# An antibody Fv against a Polaribacter phosphoribosylaminoimidazole carboxylase

A loop phenylalanine, met by three heavy-chain side chains of the starting antibody, marks this site on phosphoribosylaminoimidazole carboxylase from Polaribacter. All structures and binding effects described here are computed, not measured.

Target, possibly a single domain: MSFNTDLNNPSLINAQTPGGFAELPGGIKGILLFNKNGFDNGFVAFDRLCPQNKCVTPMTFKNRLLKCVCHESTYSVDFGGAPQTDGFECPAIEYRVTKNGSSIRISNF

Starting Fv: VH: EVQLVQSGPELKKPGASVKVSCKASGYKFTLSPINWVRQAPGQGLEWMGWIDALKNKATYADDFKGRFVFSLDTSVSTAYLQISSLKAEDTAVYYCERIADNSNWGQGTLVTVSS VL: DIQVTQSPSSLSASVGDRVTITCITSTDIREDLNWYQQKPGKVPKLLISGADDLKPGVPSRFSGSGSGTDFTLTISSLQPEDVATYYCLQTFSTPYTFGQGTKVEIK

The predicted pose of the binder on its target:
């Protein structure tokens, strides 16, 4: 998977500030792009696919957590998509984000 | 059942060092970061920072950069807080907390610094 | 650093009263605010995350609301077991910042 976009795209306005995010097309169930806040500035990206089996609904996002409505499981964008809900061990699918000026590339390599 | 069990209370003199342990059980240790939170006697809660258990990377609040060191031993699922050059104002209860949906707290470790 | 101002610092209320505690932040933190309860002599407990997400096992008389800079914890009908100090924590940006706490007592 490889997805290219630009910070100047209006759909990315909310991802330009730390703590902001954007939901983008691509990946298996869509891409969440998050602008990290705190000491580790930069972008992270995750697939909105629940990492557990048998859920087709894209994960929702609130308070830096991806949430699967099928399993009521949550995944932290601060910690590599790690599950925050007991009983789950598989993390959300994380993509590599590279930035060159305003250009953003999201890929699985 | 998730549990965080901290080491017992410490009585220290100014200038000494202390190492507080926080042993985790009931989950895969590398899945959840550990917060460290301080509470001086009769005072409120103070966020000290966290350690990422997978990457072994600590982040500190500004007041805790220097004399305070977070570390891990993943082979025994244990997080550590080390405080060097102890001062009287370091007297407090130190908590570890597992960052998760149903966060879990250690029982706290009282460190008393007295001449 | 983001300042968090919690009010009141203490309150005394009767069983059955509606109790409201507020936190005001120095900058817009979206919904990234948690509420904690610390009963006397006990460890803190997370009640609410993300301003309004009530955690499992927390009684439904607790609720949270707000976004931006103004946040509220409400106990709809105060019970004797709710005697505690309540703290908010902004989790928008490091360093994370606790409010100074609100001590709740029964009169």
């Amino acid at each position: 998977m490889s997805f290219n976009t630009d910070l100047n795209n209006p759909s990315l306005i909310n991802a330009q500030t730390p703590g902001g995010f954007a939901e983008l097309p691509g990946g298996i169930k869509g891409i969440l792009l998050f602008n990290k806040n705190g000491f580790d500035n930069g972008f992270v990206a995750f697939d909105r696919l629940c990492p557990q089996n048998k859920c087709v609904t894209p994960m929702t996002f609130k308070n830096r957590l991806l949430k699967c409505v099928c399993h009521e499981s949550t995944y932290s964008v601060d910690f590599g998509g790690a599950p925050q809900t007991d009983g789950f061990e598989c993390p959300a699918i994380e993509y590599r984000v590279t930035k060159n000026g305003s250009s953003i590339r999201i890929s699985n390599f | 059942e998730v549990q965080l069990v901290q080491s017992g209370p410490e009585l220290k003199k100014p200038g000494a060092s202390v190492k507080v342990s926080c042993k985790a059980s009931g989950y895969k240790f590398t899945l959840s970061p550990i917060n460290w939170v301080r509470q001086a006697p009769g005072q409120g809660l103070e966020w000290m920072g966290w350690i990422d258990a997978l990457k072994n990377k600590a982040t500190y609040a500004d007041d805790f950069k220097g004399r305070f060191v977070f570390s891990l031993d993943t082979s025994v699922s244990t997080a550590y807080l080390q405080i060097s050059s102890l001062k009287a104002e370091d007297t407090a209860v130190y908590y570890c907390e597992r960052i998760a949906d149903n966060s879990n707290w250690g029982q706290g470790t009282l460190v008393t610094v007295s001449s | 650093d983001i300042q968090v101002t919690q009010s009141p610092s203490s309150l005394s209320a009767s069983v059955g009263d509606r109790v409201t505690i507020t936190c005001i932040t120095s900058t817009d933190i979206r919904e990234d605010l948690n509420w904690y309860q610390q009963k006397p002599g006990k460890v803190p407990k997370l009640l609410i995350s993300g301003a309004d997400d009530l955690k499992p096992g927390v009684p439904s008389r607790f609720s949270g609301s707000g976004s931006g800079t103004d946040f509220t914890l409400t106990i709809s009908s105060l019970q004797p077991e709710d005697v505690a100090t309540y703290y908010c924590l902004q989790t928008f940006s490091t360093p994370y910042t606790f409010g100074q706490g609100t001590k709740v007592e029964i009169k």

H: and L: mark the binder's heavy and light chains, and unprefixed residues belong to the target. Numbering is sequential along each chain.

That phenylalanine, F79, packs against H:P33, H:W50 and H:I99. Nearby, H:R98 pairs with D86, while the light chain reaches K62, N63 and R64. Each variant is built on and compared with the template, the best design so far.

## Variant 1: L:T91L

What does leucine do beside R64?

Prediction: Affinity is essentially unchanged, and the template stays. The threonine's backbone hydrogen bond to R64 is lost and leucine only grazes that residue. New packing of L:S93 on N37 may compensate.

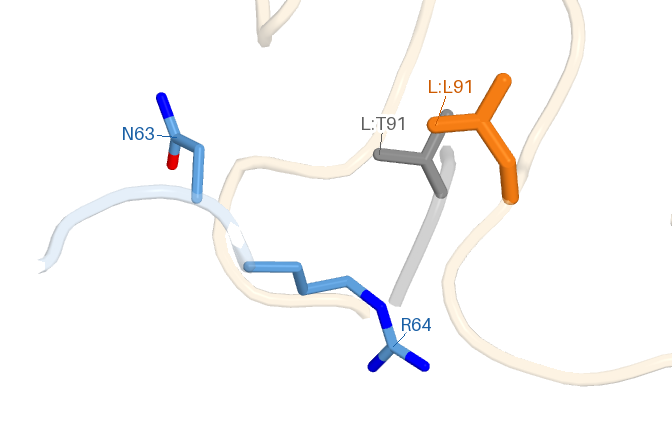
L:T91L near N63 and R64, with the old side chain gray, the new one orange and target residues blue. Here and below, any dashes link polar atoms that lie close in one sampled model; some don't hold up in repeat predictions, and the text doesn't count them.

## Variant 2: H:A100R

How does arginine fare in CDR-H3, near D86?

Prediction: The change is predicted to weaken binding and is dropped. Alanine only brushes Q84, whereas arginine forms a salt bridge with D86 and hydrogen bonds to the backbone of P83, Q84 and T85. However, H:I99 leaves F79. The polar gains may not repay that loss and the cost of desolvating a charge.

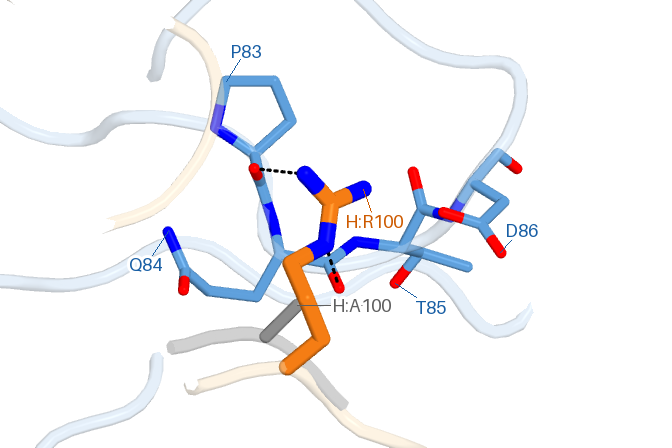
H:A100R with P83, Q84, T85 and D86.

## Variant 3: H:R98I

What happens when isoleucine replaces the partner of D86?

Prediction: Predicted affinity decreases sharply, so the arginine stays. No reliable binding mode emerges. Isoleucine cannot form a salt bridge, which suggests that the pairing with D86 anchors the heavy chain.

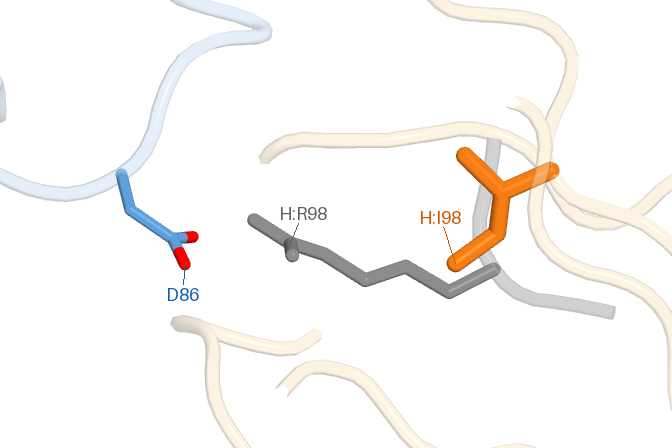
H:R98I with D86.

## Variant 4: H:K28T

Does the charge of this CDR-H1 residue matter?

Prediction: Binding is expected to hold steady, and the template stands. Lysine and threonine both merely skim E89, so there is probably no useful charge pair to lose.

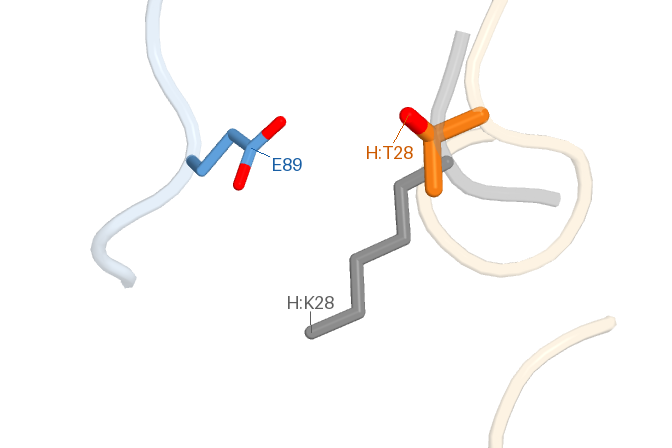
H:K28T with E89.

## Variant 5: H:L31F and L:S93A

What follows from a ring in CDR-H1 and one less hydroxyl in CDR-L3?

Prediction: The pair is predicted to strengthen binding and becomes the template. Phenylalanine keeps leucine's packing on P83 and E89, adds A82, and hydrogen-bonds through its backbone to Q84. Position L:93 remains marginal to N37 and G38. The ring's broader surface is a plausible cause, though this variant cannot separate the changes.

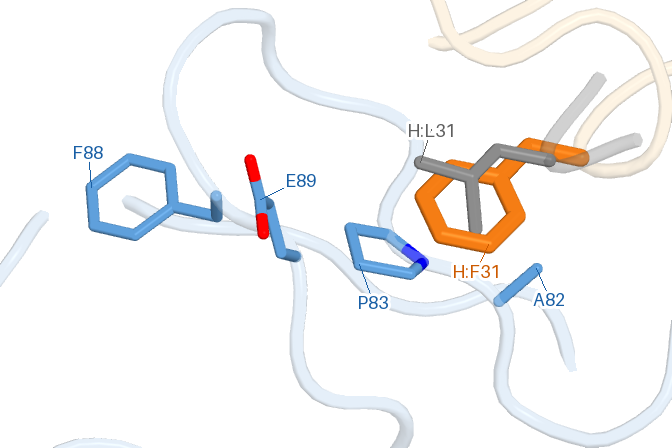
H:L31F with A82, P83, F88 and E89.

## Variant 6: H:F31I and L:T94I

How do two isoleucines compare with the template's residues?

Prediction: Predicted affinity decreases, and neither is kept. H:I31 makes only glancing contact with A82, P83 and E89 and loses the Q84 hydrogen bond. L:I94 packs on F39 as threonine does, so the heavy-chain change is the likelier cause.

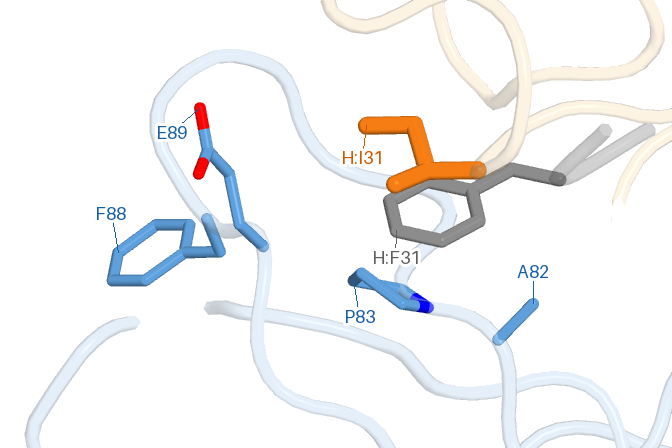
H:F31I with A82, P83, F88 and E89.

## Variant 7: L:F92Y

What does a hydroxyl on this CDR-L3 ring do?

Prediction: Modelled affinity stays level, so phenylalanine remains. Tyrosine keeps the N37 contacts, packs on P18 and adds hydrogen bonds to the P18 and G38 backbones. Meanwhile, H:D101 loses its backbone bond to Q84 and L:R30 its bond to G19, perhaps cancelling the gain.

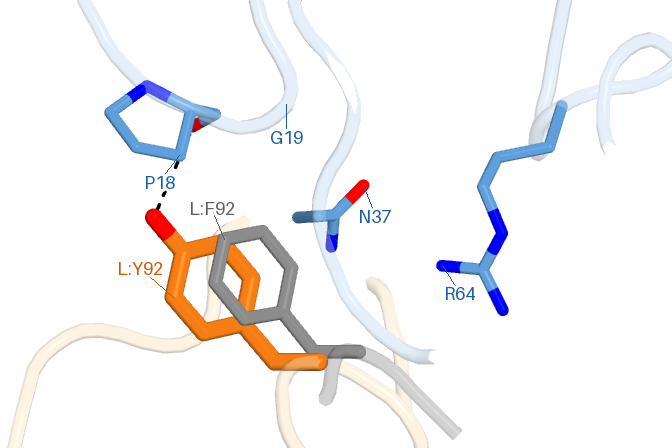
L:F92Y with P18, G19, N37 and R64.

## Variant 8: H:F31L and L:G50Q

What if leucine returns while a CDR-L2 glycine becomes glutamine?

Prediction: Together they are predicted to weaken binding greatly and are discarded. The complex cannot be modelled with confidence. Leucine is compatible with the starting interface, so glutamine may crowd N63, which the glycine just touches, but it is not tested alone.

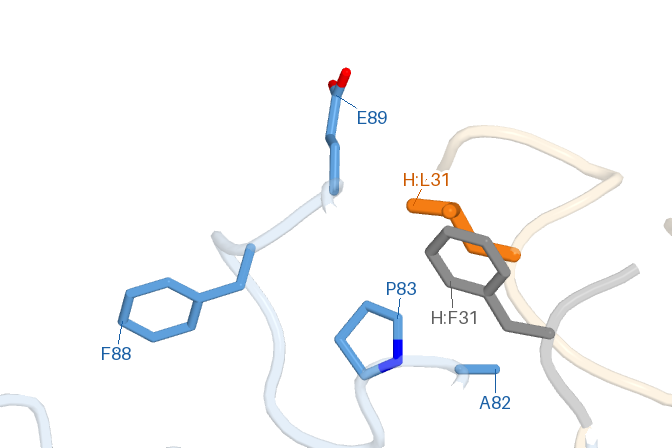
H:F31L with A82, P83, F88 and E89.

## Variant 9: H:D52F and L:T94I

How does the design respond to hydrophobic side chains facing F79 and F39?

Prediction: There is no appreciable shift in predicted affinity, and the template stays. H:F52 packs on F79, which the aspartate hardly reaches, but H:W50 loses that contact. One ring seems to substitute for another. L:I94 again preserves the packing on F39.

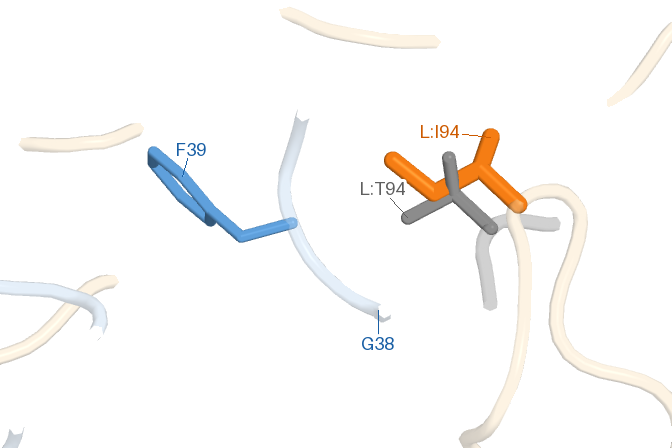
L:T94I with G38 and F39.

## Variant 10: L:R30N and L:D52Q

What is the effect of exchanging two light-chain charges for amides?

Prediction: This variant is predicted to weaken binding and is set aside. The arginine hydrogen-bonds to T17 and the G19 backbone, whereas the shorter asparagine scarcely reaches G19. Glutamine gives up the salt bridge to K62, although L:E31 forms one instead. Either loss could be responsible.

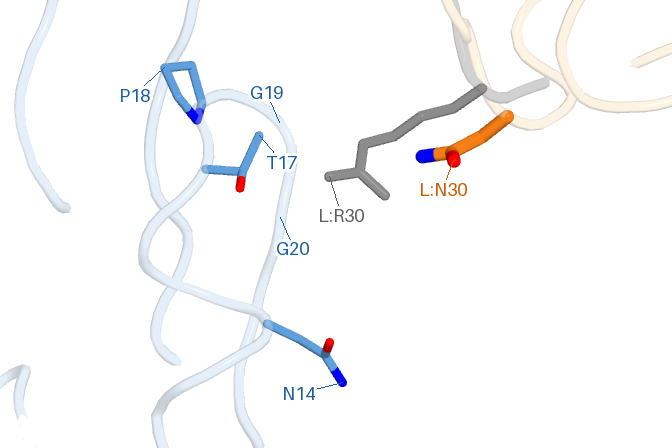
L:R30N with N14, T17, P18, G19 and G20.

## Variant 11: H:F31V

How does valine perform against the P83 loop?

Prediction: Predicted affinity decreases steeply, so phenylalanine is retained. Valine still packs on P83 and E89 but loses A82 and the Q84 hydrogen bond, and H:A100 slips off Q84. This single change suggests that a small, branched side chain covers the loop poorly, consistent with the isoleucine variant.

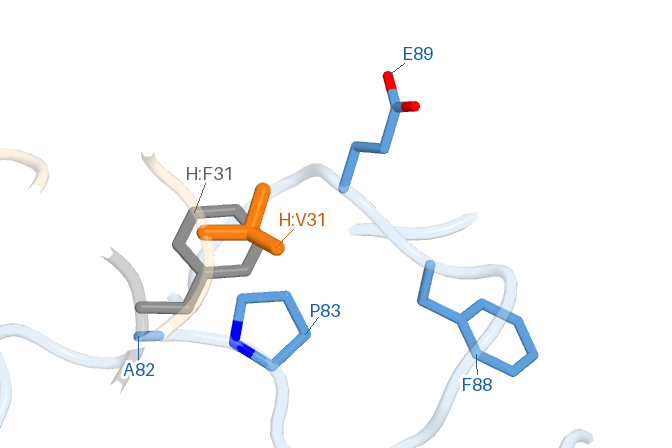
H:F31V with A82, P83, F88 and E89.

## Variant 12: H:P33S

What does serine do in place of the proline against F79?

Prediction: Predicted affinity increases, making this the new template. Serine still packs on F79, now joined by H:D52 and H:I99, while H:W50 also reaches D78. A smaller, less rigid residue may let its neighbours close around the ring. The gain comes despite H:F31 losing its contacts with A82, P83 and Q84.

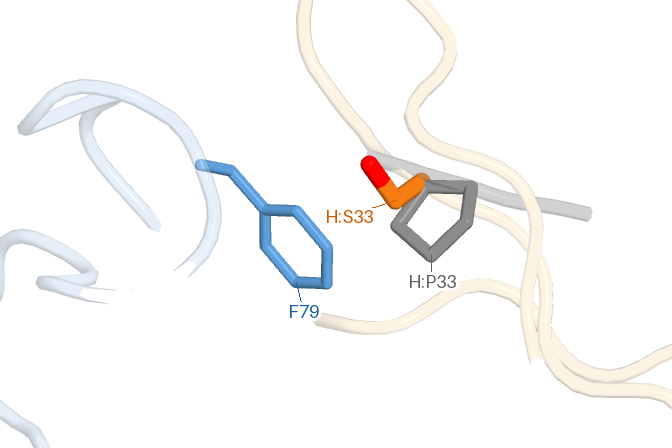
H:P33S with F79.

## Variant 13: L:T91Y

How does tyrosine sit between N63 and R64?

Prediction: The change is predicted to weaken binding, so threonine stays. Tyrosine trades a hydrogen bond to N63 for packing and a backbone bond to R64. The binder shifts, separating H:I99 from F79 and breaking the bond from H:D101 to T85. Leucine is tolerated in variant 1, so the larger ring may exceed the available room.

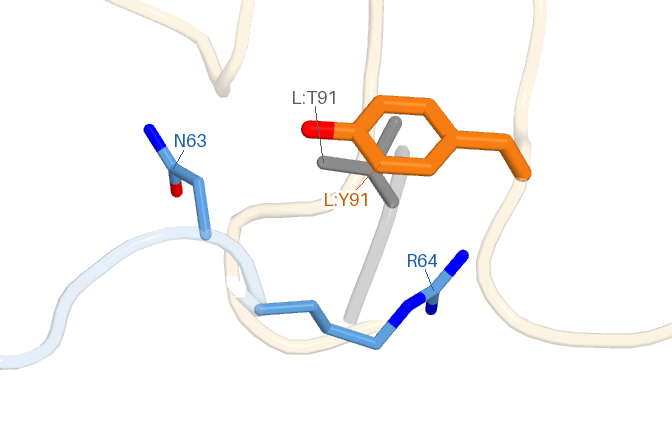
L:T91Y with N63 and R64.

## Variant 14: H:A53K and L:A93S

What comes of a lysine in CDR-H2 with serine restored in CDR-L3?

Prediction: A large decrease in affinity is predicted, and the template stands. Neither residue at H:53 holds a lasting target contact, and L:93 only brushes P18 and R64 either way. H:F31 loses E89, but the contacts do not explain so large an effect.

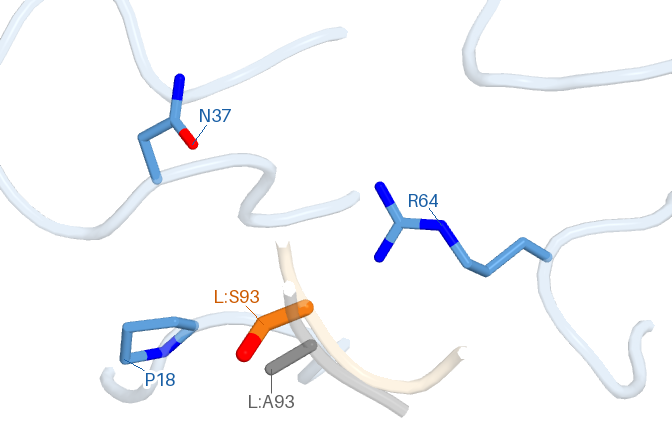
L:A93S with P18, N37 and R64.

## Variant 15: L:A93S

What does that serine do alone?

Prediction: Predicted affinity is about the same, and alanine remains. Serine firms up a faint contact with P18, to no evident benefit. This implicates H:A53K in variant 14 and points to H:L31F as the source of the gain in variant 5.

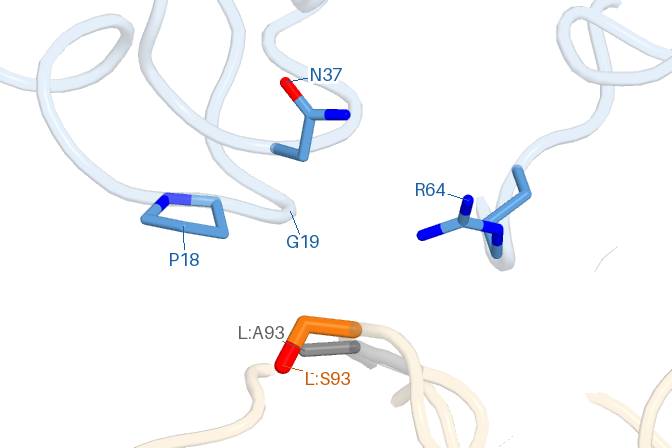
L:A93S with P18, G19, N37 and R64.

## Variant 16: L:R30L and L:A93S

How does leucine at L:30 fare alongside the same serine?

Prediction: The combination is predicted to weaken binding severely and is dropped. Arginine hydrogen-bonds to the G19 backbone and packs on F21, while leucine cannot form that bond and only grazes the ring. Across the interface, H:D101 loses its bonds to T74 and T85. Since the serine alone is neutral, losing the arginine is the probable cause.

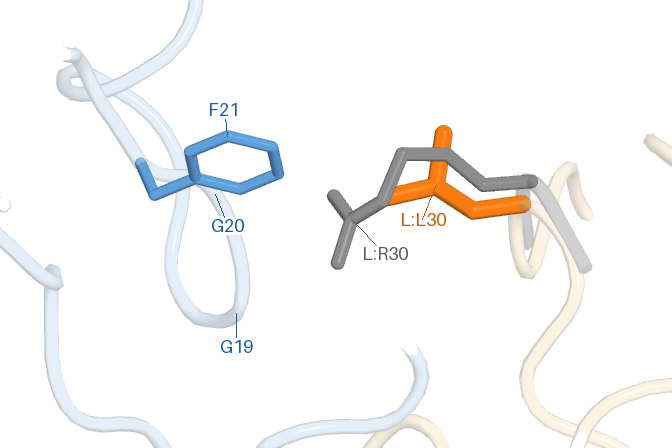
L:R30L with G19, G20 and F21.

## Variant 17: H:F31L and H:S33D

What happens with leucine and aspartate together in CDR-H1?

Prediction: Predicted affinity decreases dramatically, and neither change is adopted. No dependable complex is obtained. The replaced residues pack on E89 and F79, and a carboxylate may be costly to bury against F79, though its effect is not separated from the leucine's.

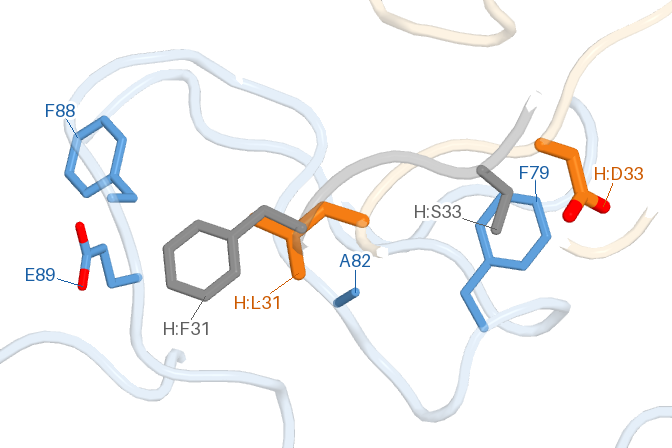
H:F31L and H:S33D with F79, A82, F88 and E89.

## The final design

The best design is variant 12, which carries H:L31F, H:P33S and L:S93A. Its interface is modelled with confidence, and it is predicted to bind much more strongly than the starting Fv.

Final Fv: VH: EVQLVQSGPELKKPGASVKVSCKASGYKFTFSSINWVRQAPGQGLEWMGWIDALKNKATYADDFKGRFVFSLDTSVSTAYLQISSLKAEDTAVYYCERIADNSNWGQGTLVTVSS VL: DIQVTQSPSSLSASVGDRVTITCITSTDIREDLNWYQQKPGKVPKLLISGADDLKPGVPSRFSGSGSGTDFTLTISSLQPEDVATYYCLQTFATPYTFGQGTKVEIK

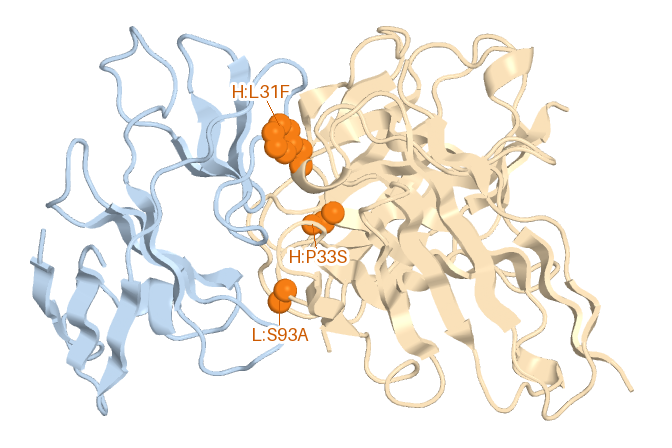
The final complex, with the target pale blue, the binder pale orange and side chains that differ from the start as orange spheres.

## What this target wants

On the heavy chain, the predictions favor arginine at H:98 to pair with D86, phenylalanine at H:31 near E89, and a small, neutral serine at H:33. That serine surrounds F79 together with H:W50, H:D52 and H:I99. H:D101 supplies hydrogen bonds to T74, Q84 and T85, though it is never varied.

On the light chain, they favor a long hydrogen-bond donor, arginine, at L:30 for G19 and F21. In the final model, L:D52 and L:D53 pair with K62, L:T91 hydrogen-bonds to N63, and L:F92 and L:Y96 hold R64. Positions H:28 and L:93 appear tolerant of the changes tried.

The predictions argue against valine at H:31, arginine at H:100, tyrosine at L:91 and probably lysine at H:53. Isoleucine at H:31, aspartate at H:33 and glutamine at L:50 or L:52 are suspect, but appear only in pairs. Added contacts often come with losses elsewhere, so the predictions favor changes that leave the F79 packing and the D86 salt bridge intact.